A tryptophan on a β-strand marked the binding site on the target, a transcriptional regulator from Serratia. The site also included a helix rich in aliphatic side chains and the glycine-rich end of a second helix.

Target sequence: MKALIGVMPEELIRKRILAIAKGEYQPQEREPKVWFTSMIALAQVLSNENIALLRLIDTARPETISQLAELSGRQVSNLSTTLKTLSGHGLVALEKQGRSVKPRALFTDFEIIVDQKLNARFSAA

Starting nanobody sequence: QVQLVESGGGSVQAGGSLRLSCAASGTISIINTMGWFRQAPGKEREGVAALILKFGVPYYADSVKGRFTVSLDNAKNTVYLQMNSLKPEDTALYYCAATSNRYTISLSPEDYHYWGQGTQVTVSA

Predicted structure:
Amino acid sequence: MKALIGVMPEELIRKRILAIAKGEYQPQEREPKVWFTSMIALAQVLSNENIALLRLIDTARPETISQLAELSGRQVSNLSTTLKTLSGHGLVALEKQGRSVKPRALFTDFEIIVDQKLNARFSAA
Amino acid sequence: QVQLVESGGGSVQAGGSLRLSCAASGTISIINTMGWFRQAPGKEREGVAALILKFGVPYYADSVKGRFTVSLDNAKNTVYLQMNSLKPEDTALYYCAATSNRYTISLSPEDYHYWGQGTQVTVSA
Repeated sequence: MKALIGVMPEELIRKRILAIAKGEYQPQEREPKVWFTSMIALAQVLSNENIALLRLIDTARPETISQLAELSGRQVSNLSTTLKTLSGHGLVALEKQGRSVKPRALFTDFEIIVDQKLNARFSAA
Repeated sequence: QVQLVESGGGSVQAGGSLRLSCAASGTISIINTMGWFRQAPGKEREGVAALILKFGVPYYADSVKGRFTVSLDNAKNTVYLQMNSLKPEDTALYYCAATSNRYTISLSPEDYHYWGQGTQVTVSA
């Protein structure tokens, strides 16, 4: 599944959220649902290694973070940190299954949109 | 672990009020948006209200705007749904839901990844 990723400073993301909540703005059909506050923040999170991790989760469907650690060759502590970061951007869901956590990849393909018209809309407001 | 437990459901006459509660427990620091959903028999689950916790912004479906209010008690880690002027068409199983995505403004069930068990609300004519 492909994510539409937007990049906008956090203050503009906040203004967009408020405008939607007030009924003053309606998102367009191809408007991003996944947001990053800068290109640097995006690059730090959606690295080639983390994209490969998302695809591994989707194909191998590990039942636990420990199984994913074995499959990916990463340490469990580093994986837990990475998965929480990915979850905070809406790229992974972390599902409780008893005492363990099962990761689920929400997206495996990406389209990055830097839309100056959208940025300008909330900068002037 | 993140657990969501709803309470406050029951039976009420049309025009009445009920207050639903959603108590969050466990690793609640990863929760960034809370939502209320409902499902009537034979219908698809639909979003009712959401609260974007980072920004303190409520968001409502048009069908409940002006009648329902979502709020947060940080001390109790509890989100409330105050339902006033209830109608028979509000009869449904009500669910509390959450997502770790920081920038979600959505009433779509697919954007929420942690779910409660549901509490029944029945509104008699």

All structures and binding effects were computed rather than measured, and may be mistaken. Residues are numbered sequentially along each chain, not by an antibody scheme.

In the starting binder, Tyr103 of CDR3 lay against that tryptophan, target Trp35, while binder Phe55, Val57, Tyr59 and Ile105 covered the aliphatic helix. Each variant was made from and compared with the reference, the best design so far.

## Variant 1

Upon Asn101Leu + Asp111Ser in CDR3, the complex was predicted to form less readily. Leucine kept the contact with target Gly90, but serine gave up a marginal one with target Lys33. Binder Arg102 also lost its backbone hydrogen bond to target Gly88, and binder Ile105 left target Ile17, suggesting that the loop had shifted.

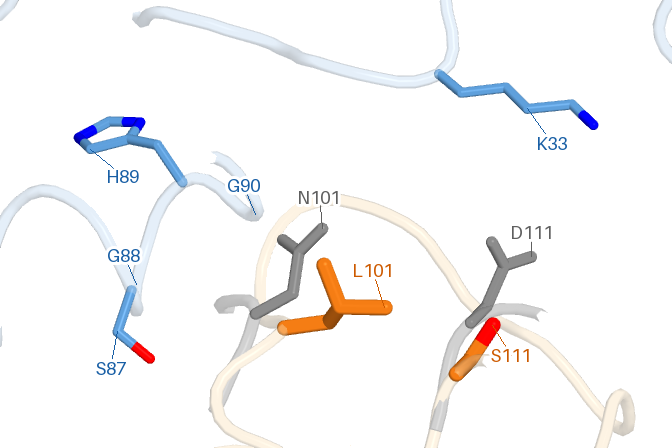
Asn101Leu + Asp111Ser near target Lys33, Gly88 and Gly90, with old side chains gray, new ones orange and target residues blue. In every panel, a dashed line is a polar contact in that particular model; the text counts only contacts that most of the models share.

## Variant 2

Relative to the reference, Tyr59Glu + Ile105Asp sharply lowered predicted affinity. Tyr59 in CDR2 had covered target Ile20 and Ala21, and Ile105 in CDR3 had covered target Ile17 and Ile20. The variant could not be placed reliably, plausibly because burying carboxylates against hydrocarbon is costly.

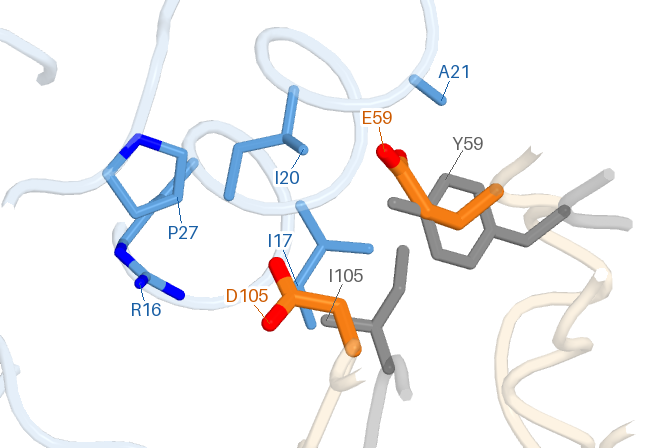
Tyr59Glu + Ile105Asp beside target Ile17, Ile20 and Ala21.

## Variant 3

With Val57Trp + Ile105Arg, the binder was expected to hold the target far less firmly. Val57 in CDR2 had rested on target Ile17 and Leu18, on the helix also met by binder Ile105. No dependable binding geometry emerged; the bulky indole, the new charge or both may have been responsible.

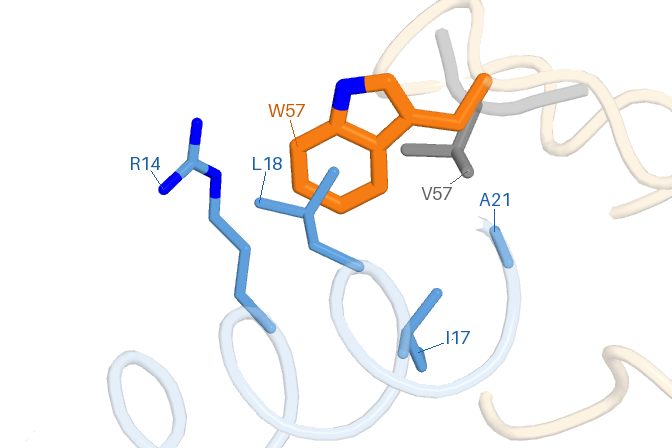
Val57Trp, overlaid on the reference pose, near target Ile17 and Leu18.

## Variant 4

The computed effect of Tyr103Phe + Ser108Arg, both in CDR3, was detrimental. Phenylalanine still met target Ile13, Trp35 and Thr37, but lacked the hydroxyl that had bonded to target Glu10. Arginine replaced a serine with no lasting contact and brought positive charge near target Lys33. Either change could explain the decline.

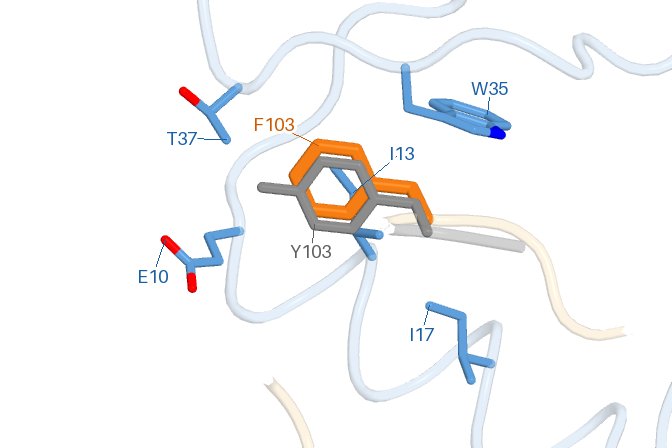
Tyr103Phe among target Glu10, Ile13, Trp35 and Thr37.

## Variant 5

For predicted binding, Ser100Tyr + Tyr103Phe was strongly detrimental. Tyrosine at CDR3 position 100 exchanged a hydrogen bond to target Ser87 for broader packing and bonds to the backbone of target Val92 and Ala93. However, binder Phe103 could not bond to target Glu10, and binder Arg102 lost its backbone bond to target Gly88. The added contacts may have come at the price of displacing the loop.

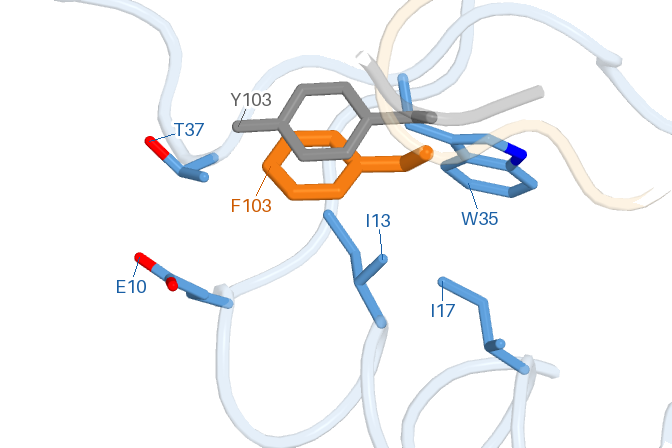
Tyr103Phe with target Glu10, Ile13, Ile17 and Trp35.

## Variant 6

Upon Ile105Lys + Tyr114Phe in CDR3, the modelled complex formed far less readily, with no trustworthy pose. Phenylalanine removed the hydroxyl from a residue that had bonded to the backbone of target Leu94. Lysine again put charge where isoleucine had met target Ile17 and Ile20, a likely liability, although never tested alone.

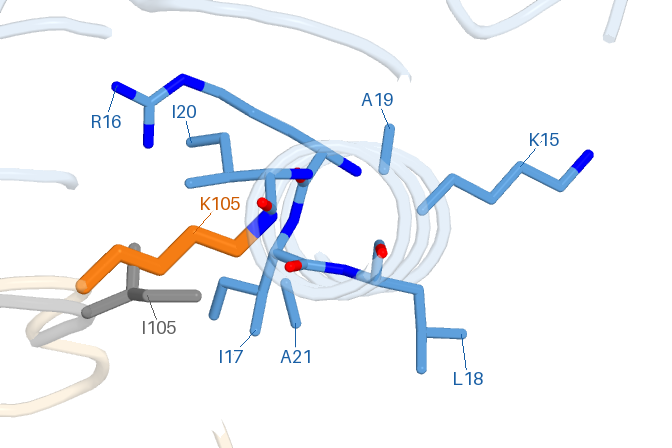
Ile105Lys, overlaid on the reference pose, beside target Ile17 and Ile20.

## Variant 7

Against the reference, still the starting design, Tyr59Val + Asp111Glu lowered predicted affinity. Glutamate gained a salt bridge to target Lys33, but the short valine reached only target Ala21 and no longer Ile20. Binder Tyr103 also parted from target Glu10. These losses apparently outweighed the new ion pair.

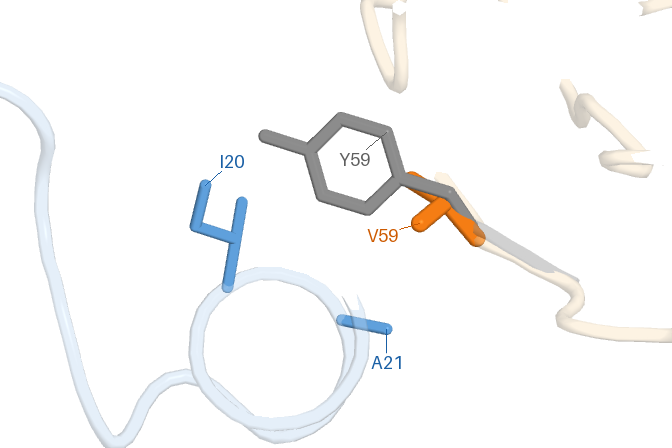
Tyr59Val opposite target Ile20 and Ala21.

## Variant 8

With Arg102Pro + Thr104Ser in CDR3, the binder was predicted to hold the target more firmly. Proline gave up the backbone bond to target Gly88 and only grazed that residue and His89, while neither side chain at binder position 104 made a stable contact. Binder Tyr103 gained packing against target Ile17, and binder Asp111 against target Lys33, but other contacts lapsed. The contacts offered no clear explanation; proline may have stiffened the loop in a useful shape. Both substitutions were carried forward.

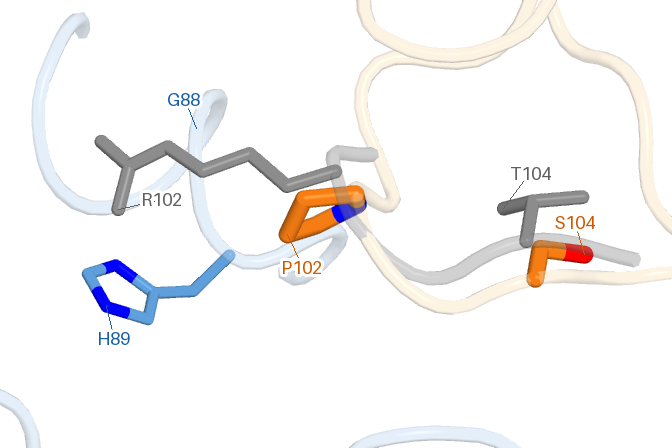
Arg102Pro + Thr104Ser near target Gly88 and His89.

## Variant 9

The effect of Ser29Asp + Ile52Tyr on predicted binding was favorable. In CDR1, aspartate formed a salt bridge with target Lys84 where serine had lacked a partner. Binder Ile30 settled against target Ser87 and Gly88, and binder Asn32 bonded to that glycine's backbone. In CDR2, tyrosine met target Ile17 as isoleucine had. Recruiting CDR1 probably outweighed some losses in the other loops, though the substitutions were not separated. Both entered the reference.

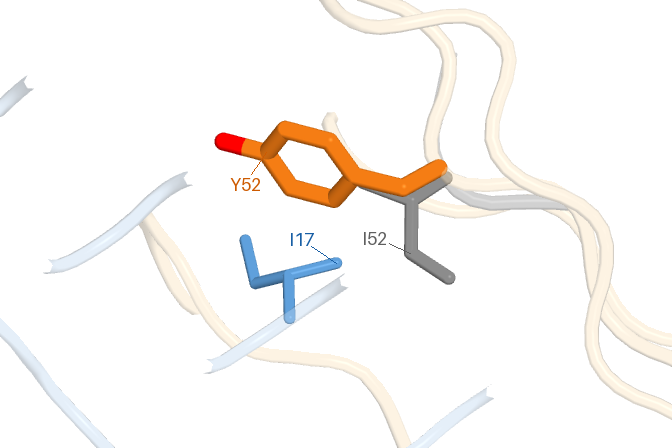
Ile52Tyr against target Ile17.

## Variant 10

With the new reference as the baseline, Asp29Trp lowered computed affinity. The indole lay against target Lys84 but could not replace the salt bridge, and binder Gln3 lost touch with target Lys96. Complementary charge seemed to serve this position better than extra surface.

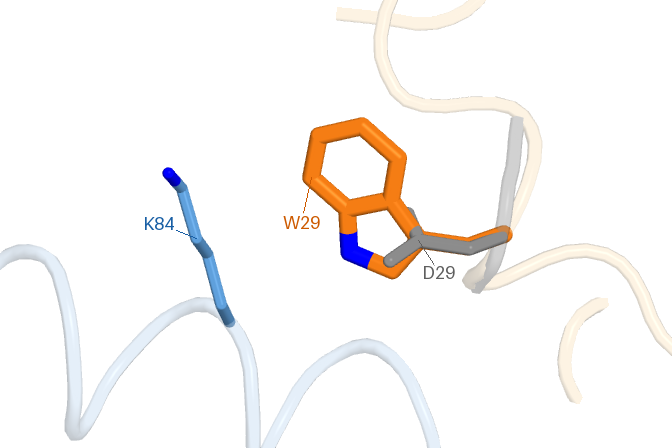
Asp29Trp beside target Lys84.

## Variant 11

With Thr99Ser in CDR3, the modelled binder held the target more firmly. Neither residue touched the target consistently, so contacts did not explain the gain. Removing a methyl group may have eased the base of the loop. The substitution was retained.

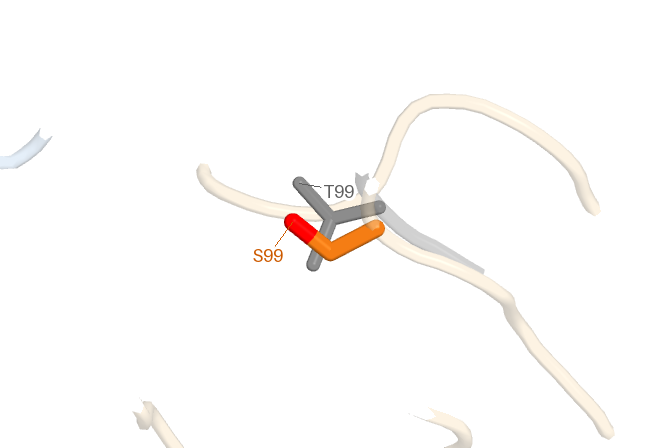
Thr99Ser, with no target residue close enough to be drawn.

## Variant 12

The predicted effect of Tyr103Gln + Ile105Trp was severely detrimental, and the binder found no convincing position. Glutamine removed the ring that had met target Glu10, Ile13, Trp35 and Thr37. Tryptophan, though hydrophobic, may have been too large for the space beside target Ile17 and Ile20.

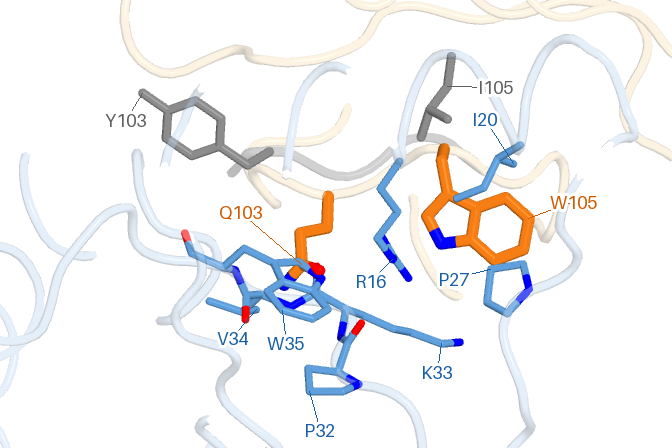
Tyr103Gln + Ile105Trp, overlaid on the reference pose, near target Ile20 and Trp35.

## Variant 13

For computed binding, Asn32Thr in CDR1 was highly detrimental. The shorter, branched threonine lost the hydrogen bond to the backbone of target Gly88. In CDR3, Ser100 left the same glycine, and Pro102 lost the packing on target Val34 and backbone bond to target Trp35 that it had by then acquired. The asparagine thus appeared to support the neighboring loop as well.

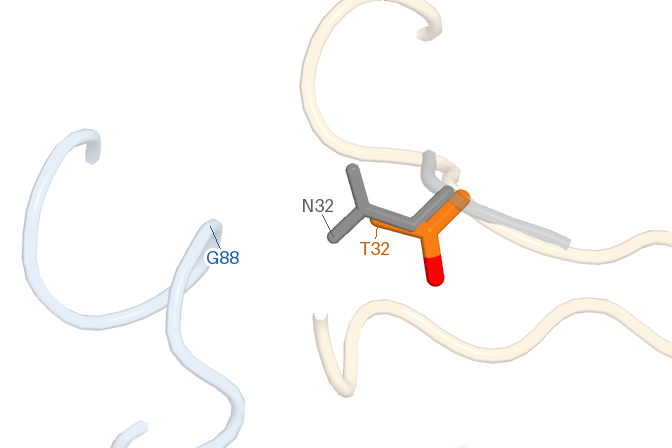
Asn32Thr near target Gly88.

## Variant 14

Upon Asp111Glu, the complex was predicted to form about as readily. Both carboxylates lay against target Lys33 and formed a salt bridge with it, and the reference kept aspartate. This pointed to Tyr59Val as the likelier cause of the decline in variant 7, although the background differed.

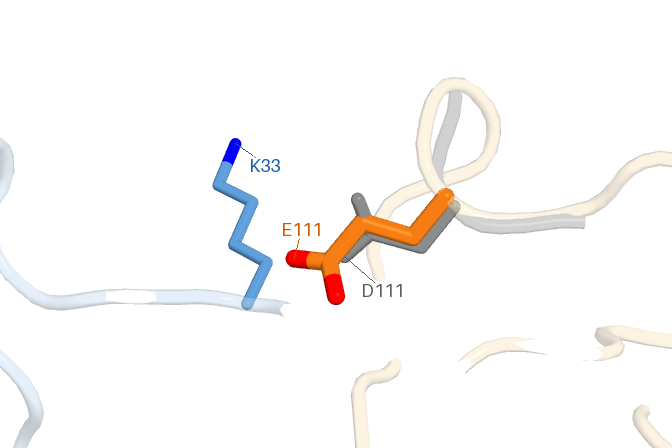
Asp111Glu beside target Lys33.

## Variant 15

Compared with the reference, Asn101Pro + Pro102Ile greatly lowered predicted affinity. Pro101 of the binder packed against target Gly90, which asparagine had only brushed, but binder Ser100 lost its backbone bond there. Binder Ile102 bonded to the backbone of target Gly88 instead of Trp35 and left target Val34. Moving the proline by one position probably changed how CDR3 paired with the target's main chain.

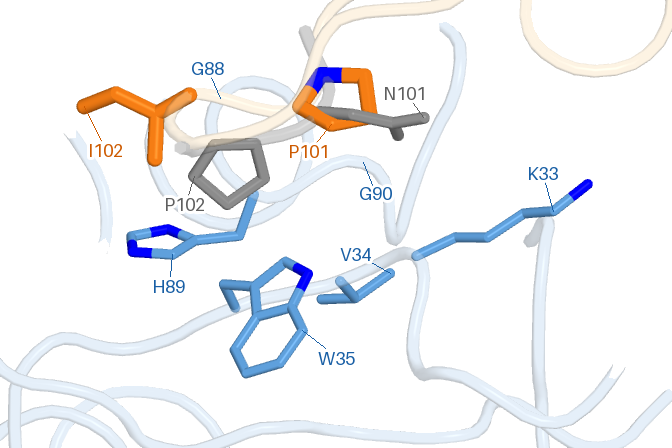
Asn101Pro + Pro102Ile among target Val34, Trp35, Gly88 and Gly90.

## The resulting design

The best design was variant 11, carrying Ser29Asp + Ile52Tyr + Thr99Ser + Arg102Pro + Thr104Ser. It was predicted to bind far better than the starting nanobody, with a confidently modelled interface.

Final sequence: QVQLVESGGGSVQAGGSLRLSCAASGTIDIINTMGWFRQAPGKEREGVAALYLKFGVPYYADSVKGRFTVSLDNAKNTVYLQMNSLKPEDTALYYCAASSNPYSISLSPEDYHYWGQGTQVTVSA

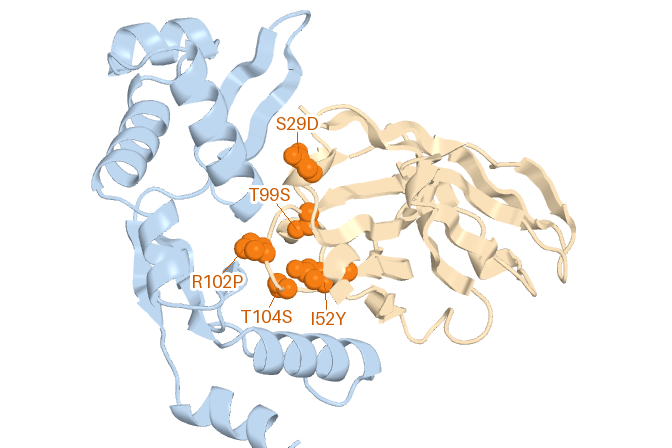
The final complex, with the target pale blue, the binder pale orange and side chains that differ from the start as orange spheres.

The predictions favored hydrophobic coverage of the target helix from Ile17 to Ala21, supplied by binder Tyr52, Phe55, Val57, Tyr59 and Ile105, together with a tyrosine at binder position 103 against target Trp35. Near target Gly88 and Gly90, they favored compact polar residues that bonded to the backbone, binder Asn32 and Ser100, in a design with Ser99 and Pro102 in CDR3. Complementary charges completed the interface: binder Asp29 for target Lys84, binder Lys54 for target Glu10, and either acidic residue at binder position 111 for target Lys33.

They disfavored threonine at binder position 32 and tryptophan at 29. On the less direct evidence of paired substitutions, they also disfavored charge or added bulk at binder position 105, large rings at 57 or 100, loss of tyrosine at 59 or 103, positive charge at 108, and moving the proline from 102 to 101.